Substitutions in a nanobody modelled against a bacterial RodZ-like domain

The target is a bacterial cytoskeleton protein RodZ-like C-terminal domain-containing protein.

Target sequence: MATPSPSEAVKRPQIPAKYVLTVSAQEDSWIKVSIDQGTPSEHTLKAGGQIRLEGQNGFNLLIGNAGGIRLNLDGKPVQVPGKRGEVVNLHLP

Starting nanobody, numbered sequentially along the chain: QVQLVESGGGLVQAGGSLRLSCAASGFAYSPEAMAWYRQAPGKEREWVAAIIIDFREIRYADSVKGRFTISRDNAKNTVYLQMNSLKPEDTAVYYCNVFIFSGSKPFRFYWGQGTQVTVSA

Folding the sequences together gives this model.
């Protein structure tokens, strides 16, 4: 005896990223990022490269070339402190 | 607790060389990067050189490229700054610092006390 499987849309948890951080490289650059205080990951970006990061609570960044990175958080530019080539850290938002 | 002790500064004639050392102790975590900064009287502190994670990346400020070399001795947790072809403009207190990721906290950095470098004309 088999019952039909109902076609039921399982409600996917509606937890969109609270923050979207776009990291754009103006020069070859390295960053290390912890999303939501998680395990850090490394990203090597070539000039012209871009990555998109999504988080619920925020981002801790170690930027290996401050002048070579542009940041955009939720569509808004973020100032990266330091000089070109300098290693800097930043917590966002 | 992390402690950083700079040494190797002194008085040297222009064109001469010095080697700075930064001895690091008290690490609970592996460093992510180590750097040298300097500050001349009446000026803002400026970045000089950095070494990132096991010598994968080394960077220099334009003003010192070709003259200064940063290196690290992993066995001793010591960072060096070999300074060649010194100029009076290199006169400053030199500081090392360290960037450490400590899990759930922001990257932390620590400064040493500094070592004076004076380059006479």
């Amino acid at each position: 005896m088999a019952t039909p499987s109902p076609s039921e849309a399982v409600k996917r948890p509606q937890i969109p990223a609270k923050y979207v951080l776009t990291v754009s490289a103006q020069e070859d650059s390295w960053i290390k990022v912890s999303i939501d205080q998680g395990t850090p990951s490394e990203h090597t970006l070539k000039a012209g490269g871009q990555i998109r990061l999504e988080g619920q609570n925020g981002f801790n960044l170690l930027i290996g070339n401050a002048g070579g990175i542009r940041l955009n958080l939720d569509g808004k530019p973020v100032q990266v402190p330091g000089k070109r080539g300098e290693v800097v850290n930043l917590h966002l938002p | 607790q992390v402690q950083l002790v700079e040494s190797g500064g002194g008085l040297v004639q222009a064109g001469g060389s010095l080697r700075l050392s930064c001895a690091a102790s008290g690490f609970a975590y592996s460093p992510e990067a180590m750097a040298w900064y300097r500050q001349a009287p009446g000026k803002e502190r400026e970045w000089v050189a950095a070494i990132i994670i096991d010598f994968r990346e080394i960077r220099y400020a334009d003003s010192v490229k070709g003259r200064f070399t940063i290196s690290r001795d992993n066995a001793k947790n010591t960072v060096y700054l070999q300074m060649n072809s010194l100029k009076p403009e290199d006169t400053a207190v030199y500081y090392c610092n360290v960037f450490i990721f400590s899990g759930s906290k922001p990257f932390r950095f620590y400064w040493g006390q500094g070592t004076q470098v004076t380059v006479s004309a």

All structures and effects described here are computed predictions, not measurements.

The first variant combines I52T in CDR2 with F99E in CDR3. In the starting design, I52 rests against target W30, G64 and V87, and F99 against target L62, V87 and V88. All told, the variant is predicted to bind the target far more weakly. It cannot be placed reliably, so its contacts are unknown. Both substitutions bring polar groups to a largely nonpolar surface, and burying a glutamate is probably costly, but their effects cannot be separated. The starting design remains the current lead.

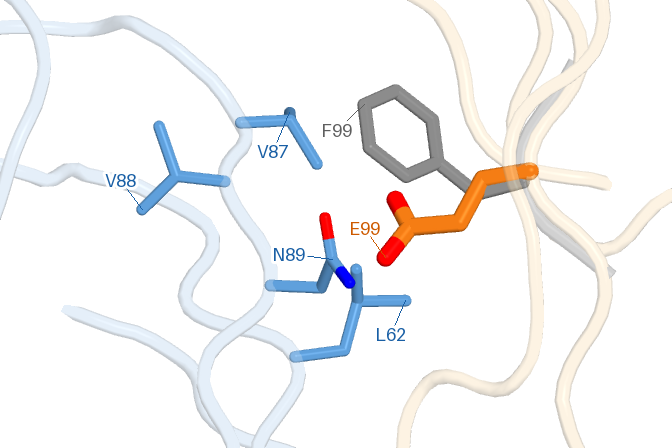
F99E near target L62, V87, V88 and N89, with the variant laid onto the earlier pose (old side chain gray, new one orange, target residues blue). The close-ups each come from a single predicted structure, whose polar contacts are dashed; only those that persist from model to model count as bonds in the text.

F99Y adds a hydroxyl to the nanobody ring that meets target L62, V87 and V88. Relative to the current lead, it is predicted to make the nanobody a poorer binder. Again no dependable binding geometry emerges. The site may have neither room nor a hydrogen-bond partner for the hydroxyl, and F99 stays.

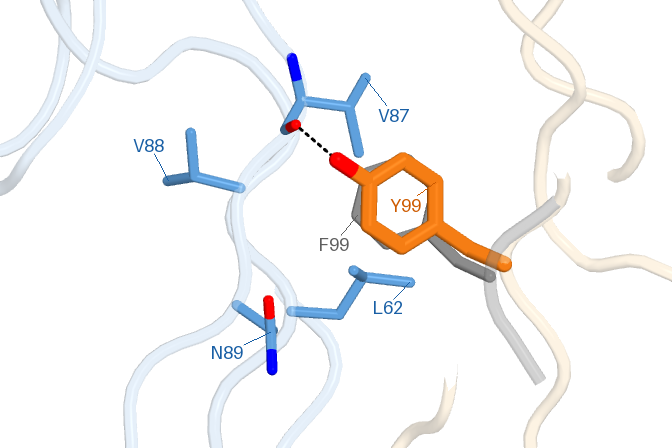
F99Y with target L62, V87, V88 and N89.

The next variant pairs R59M with F107D. R59, in CDR2, hydrogen-bonds to the backbone of target G64 and lies against N65 and G85, while F107, in CDR3, spans target K32, N60, L61, L62 and N89. Against the target, the variant is predicted to perform worse than the current lead. Its placement is uncertain. Methionine cannot make the arginine's hydrogen bond, and aspartate offers little of the ring's nonpolar surface, so either change could be responsible. Neither is kept.

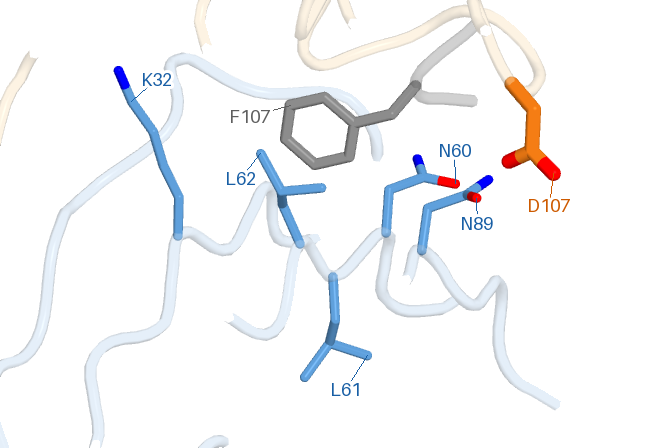
F107D near target K32, N60, L61, L62 and N89, with the variant laid onto the earlier pose.

D54R and K105P alter two peripheral nanobody residues: D54 in CDR2 has no consistent target contact, and K105 in CDR3 only grazes target N60. The prediction for the pair is a probable improvement. R54 forms a salt bridge with target E42, while P105 brushes target Q37 and the neighboring P106 settles against target S34 and N60. A positive charge plausibly suits the area around E42, and proline may stiffen the loop in a useful shape, although the credit cannot be divided. This variant becomes the current lead.

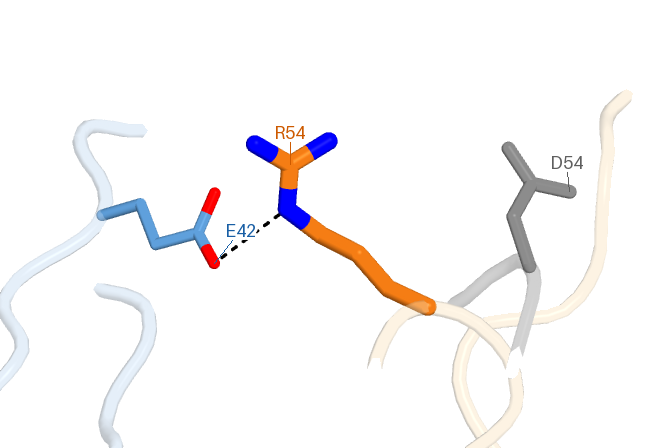
D54R with target E42.

F101L and P106I both lie in CDR3. In the current lead, F101 covers target K32, V33, S34, P40 and L62, and P106 meets target S34, Q37 and N60. All told, the variant is expected to bind more weakly. L101 retains only P40, I106 hardly reaches N60, and nanobody F55 leaves target E42. Nanobody P105 gains contact with target Q37 and a backbone hydrogen bond to N60, but these apparently do not make up for the reduced coverage. The variant is set aside.

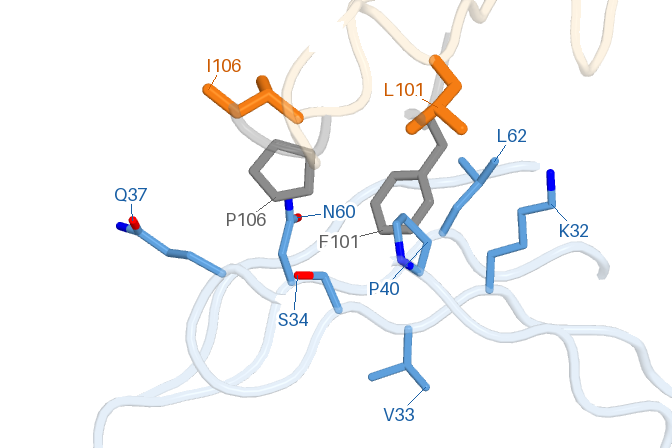
F101L and P106I with target K32, V33, S34, Q37, P40, N60 and L62.

F101L next appears with F99P, replacing the ring that runs from target K32 to P40 and the ring that now touches target L62 and V87. Relative to the current lead, the pair yields an equivalent binder in the prediction. P99 keeps both contacts, L101 reaches target K32 and P40, and nanobody F109 gains target V88, while nanobody F55 and P106 lose contacts. Position 99 therefore seems not to need an aromatic ring. P106I may have contributed to the preceding loss, though F99P could instead be offsetting a cost of F101L. The current lead is unchanged.

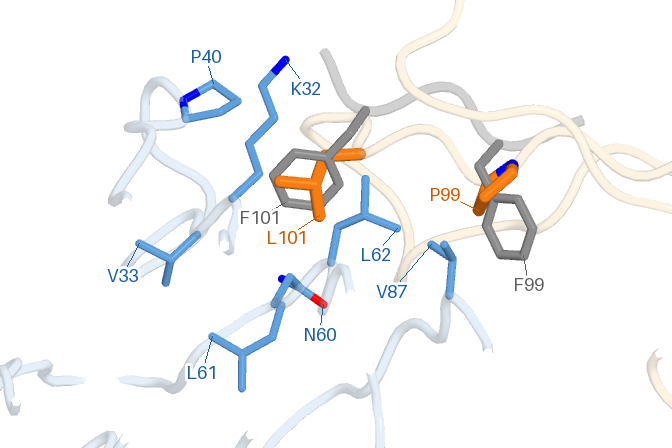
F101L and F99P with target K32, V33, P40, N60, L61, L62 and V87.

F99I alone places a branched aliphatic residue where the nanobody's phenylalanine meets target L62 and V87. Against the target, this variant is predicted to outperform the current lead. I99 holds the same two contacts, and nanobody F109 now reaches target L62 and V88, although nanobody A33 loses target V87. The more compact side chain may preserve the hydrophobic fit while letting F109 approach. F99I is carried forward.

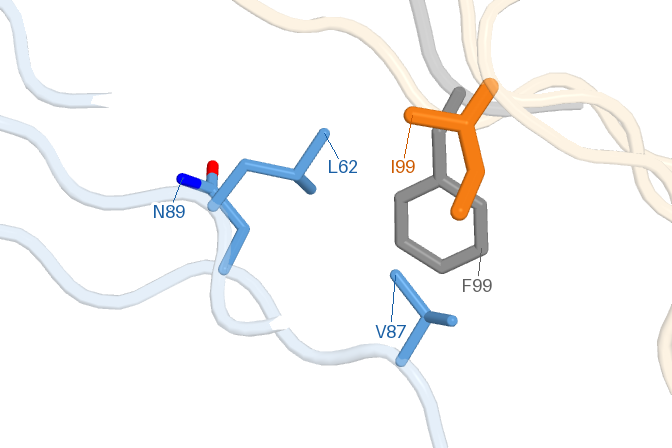
F99I with target L62, V87 and N89.

S104R lengthens and charges a CDR3 residue that only skims target Q37. The computed result is a probable wash. R104 finds no lasting partner. Nanobody P105 takes up contacts with target S34, Q37 and N60, while P106 gives up S34 and N60 and F107 gives up N60. The loop appears to trade one set of contacts for a similar one, and S104 is retained.

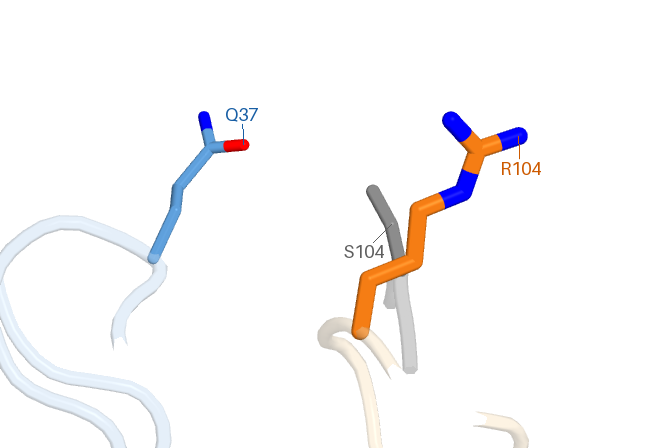
S104R with target Q37.

I52M is combined with F109L. In the current lead, I52 touches target W30 and V87, and F109, in CDR3, lies across target L62, V88 and N89. All told, the variant has weaker predicted binding. M52 keeps both partners, but L109 no longer engages the target. Nanobody F107 also loses target N60 and L61, and F55 loses target E42, while A33 regains target V87. Leucine may be too short at 109, though a cost from methionine is not excluded. Neither substitution is adopted.

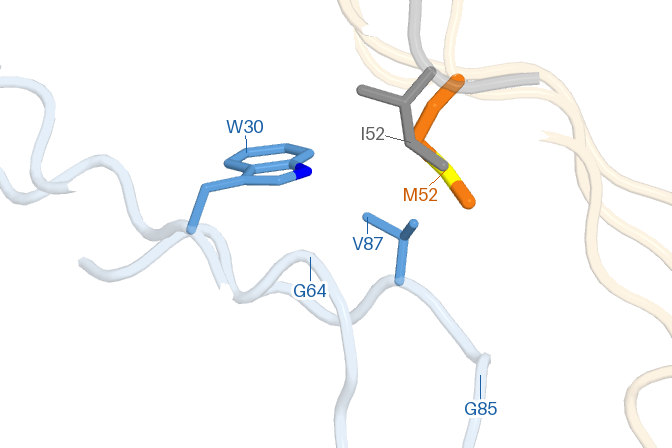
I52M with target W30, G64, G85 and V87.

P106H and F107R change adjacent CDR3 residues. P106 sits against target S34 and N60, and F107 against target K32, P40, N60, L61 and L62. Relative to the current lead, the modelled variant is a poorer binder. H106 has no stable contact, R107 only just reaches target N89, and nanobody F109 loses target L62. New contacts from nanobody F101 to target K32, V33 and N60 seem insufficient to compensate. A charged residue at 107 probably suits this patch poorly, as the F107D variant also suggests, but neither was tested alone. The current lead stands.

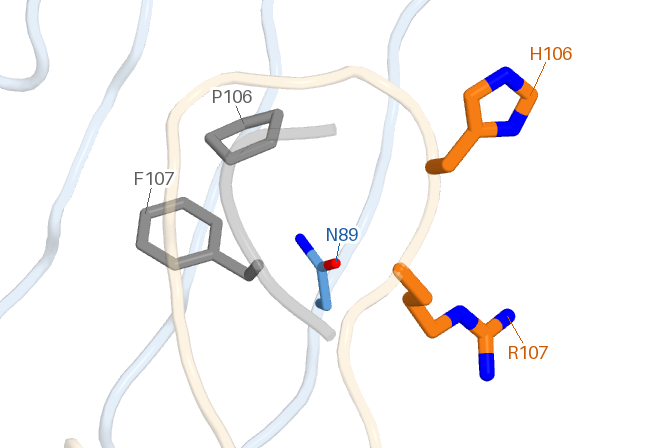
F107R and P106H with target N89, the earlier nanobody laid onto the new pose.

F109L returns with I52L, again altering the nanobody residues that meet target L62, V88 and N89 and target W30 and V87, respectively. Against the target, the variant is expected to fare worse than the current lead. L52 preserves its contacts and L109 again makes none that persist. Nanobody I99 loses target V87, while P106 gains target Q37. The repeated disengagement points toward L109, although both variants also remove I52. This pair is dropped.

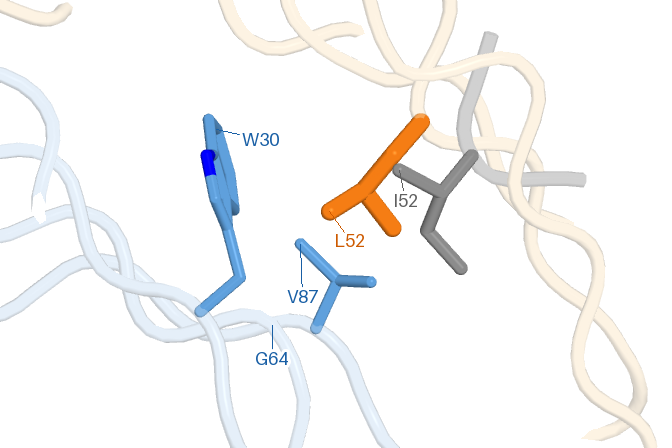
I52L with target W30, G64 and V87.

F55W and F109H exchange two rings for others. F55, in CDR2, touches target W30 and E42, and F109 touches target L62, V88 and N89. The prediction is a probable impairment. W55 keeps only W30. H109 exchanges the phenylalanine's packing for a hydrogen bond to N89, which nanobody F107 also engages through packing and a backbone hydrogen bond. The new bonds may not repay the lost nonpolar contact, or tryptophan may be too bulky at 55. The variant is not kept.

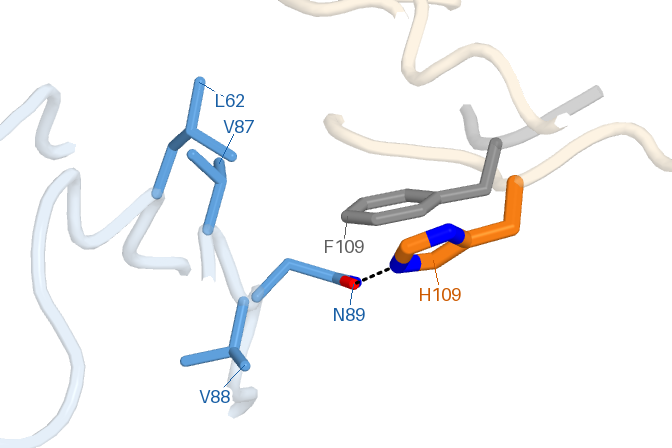
F109H with target L62, V87, V88 and N89.

F55I and F109R replace the same two nanobody rings, the first beside target W30 and E42 and the second beside target L62, V88 and N89. All told, the variant is predicted to bind far more strongly. I55 rests on W30, and R109 hydrogen-bonds to both N89 and the backbone of target V87. Nanobody I52 gains target G64, while S104 hydrogen-bonds to target Q37 and P106 moves against it. Arginine's length and multiple donors probably let it bridge groups that histidine does not, although isoleucine at 55 may share the credit. Both substitutions enter the current lead.

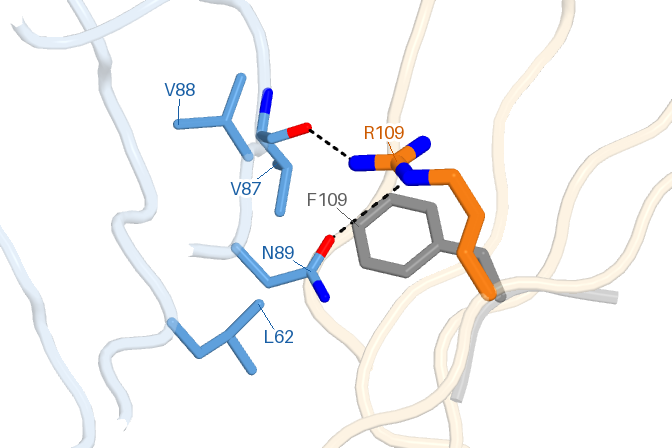
F109R with target L62, V87, V88 and N89.

R59L shortens and neutralizes the CDR2 side chain that now lies along target N65 and G85. Relative to the current lead, it is predicted to give a poorer binder. L59 reaches G85 but not N65. Arginine's reach and polar tip probably suit these target loops better, consistent with the earlier variant containing R59M. R59 is retained.

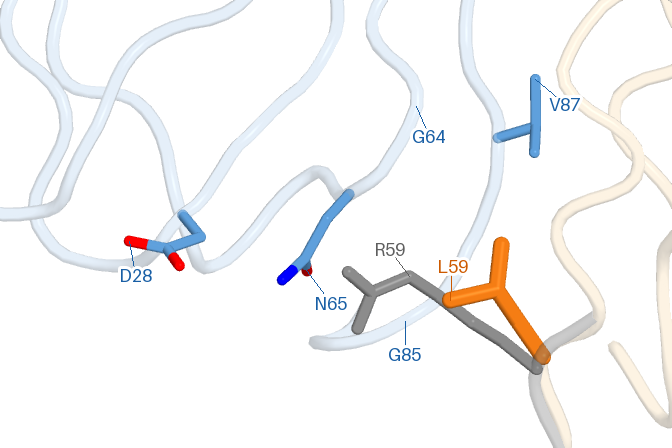
R59L with target D28, G64, N65, G85 and V87.

S104R is revisited alongside R108N in CDR3. S104 now hydrogen-bonds to target Q37, whereas R108 has no regular target contact. Against the target, the variant is predicted to perform on par with the current lead. Neither new side chain engages. Nanobody P106 loses target S34, Q37 and N60, but P105 picks up the latter two and the F107 backbone hydrogen-bonds to target N89. The serine's hydrogen bond thus appears dispensable when the loop can rearrange. The current lead is kept.

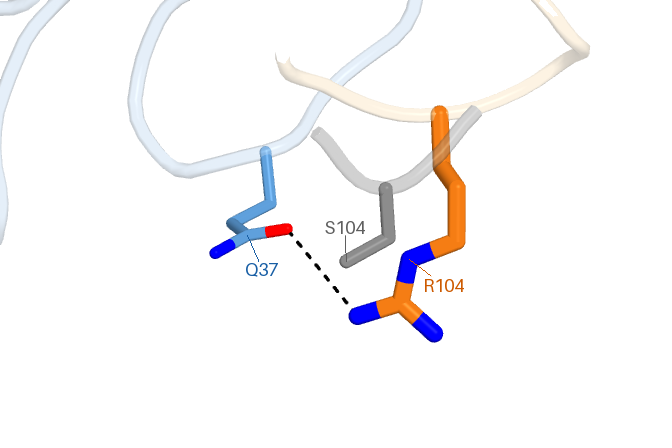
S104R with target Q37.

I99M puts a flexible, unbranched side chain in place of the nanobody isoleucine that touches target L62. The predicted effect is a probable wash. M99 contacts target V87 instead, and nanobody F101 gains target K32 and V33. Meanwhile, nanobody F107 loses target K32 and P40, S104 loses its bond to target Q37, and nanobody E32 approaches the like-charged target E42. These shifts seem to cancel, and I99 stays.

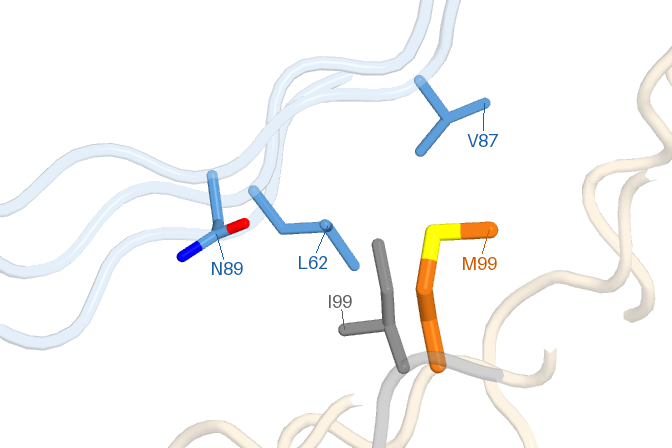
I99M with target L62, V87 and N89.

The best design overall carries D54R, F55I, F99I, K105P and F109R. Its interface is modelled with confidence, and its predicted binding is far better than that of the starting nanobody.

Final sequence: QVQLVESGGGLVQAGGSLRLSCAASGFAYSPEAMAWYRQAPGKEREWVAAIIIRIREIRYADSVKGRFTISRDNAKNTVYLQMNSLKPEDTAVYYCNVIIFSGSPPFRRYWGQGTQVTVSA

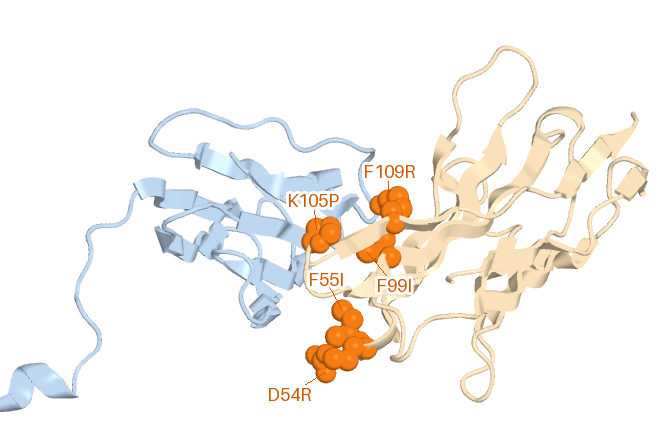
The final complex, with the target pale blue, the nanobody pale orange and the side chains that differ from the start shown as orange spheres.

The predictions favor a nonpolar center on the nanobody. Isoleucine at 99 suits target L62, with methionine comparable, and phenylalanine at 107 covers target K32, P40, N60, L61 and L62. Isoleucines at 52 and 55 meet target W30, while F101 and P106 extend coverage to target P40, S34 and N60. Around this center, the predictions favor arginines with specific partners: R54 with target E42, R59 along target N65 and G85, and R109 with target N89 and the V87 backbone. Nanobody E32 pairs with target K32, and framework Y37 and W47 engage target E86, but these three were never varied.

The predictions argue against tyrosine at 99 and leucine at 59, each tested alone. Less certainly, because they came in pairs, they disfavor glutamate at 99, charge at 107, leucine or histidine at 109, tryptophan at 55, and replacement of I52 or P106. Positions 104 and 108 appear tolerant, and an arginine without a partner at 104 brings no predicted benefit.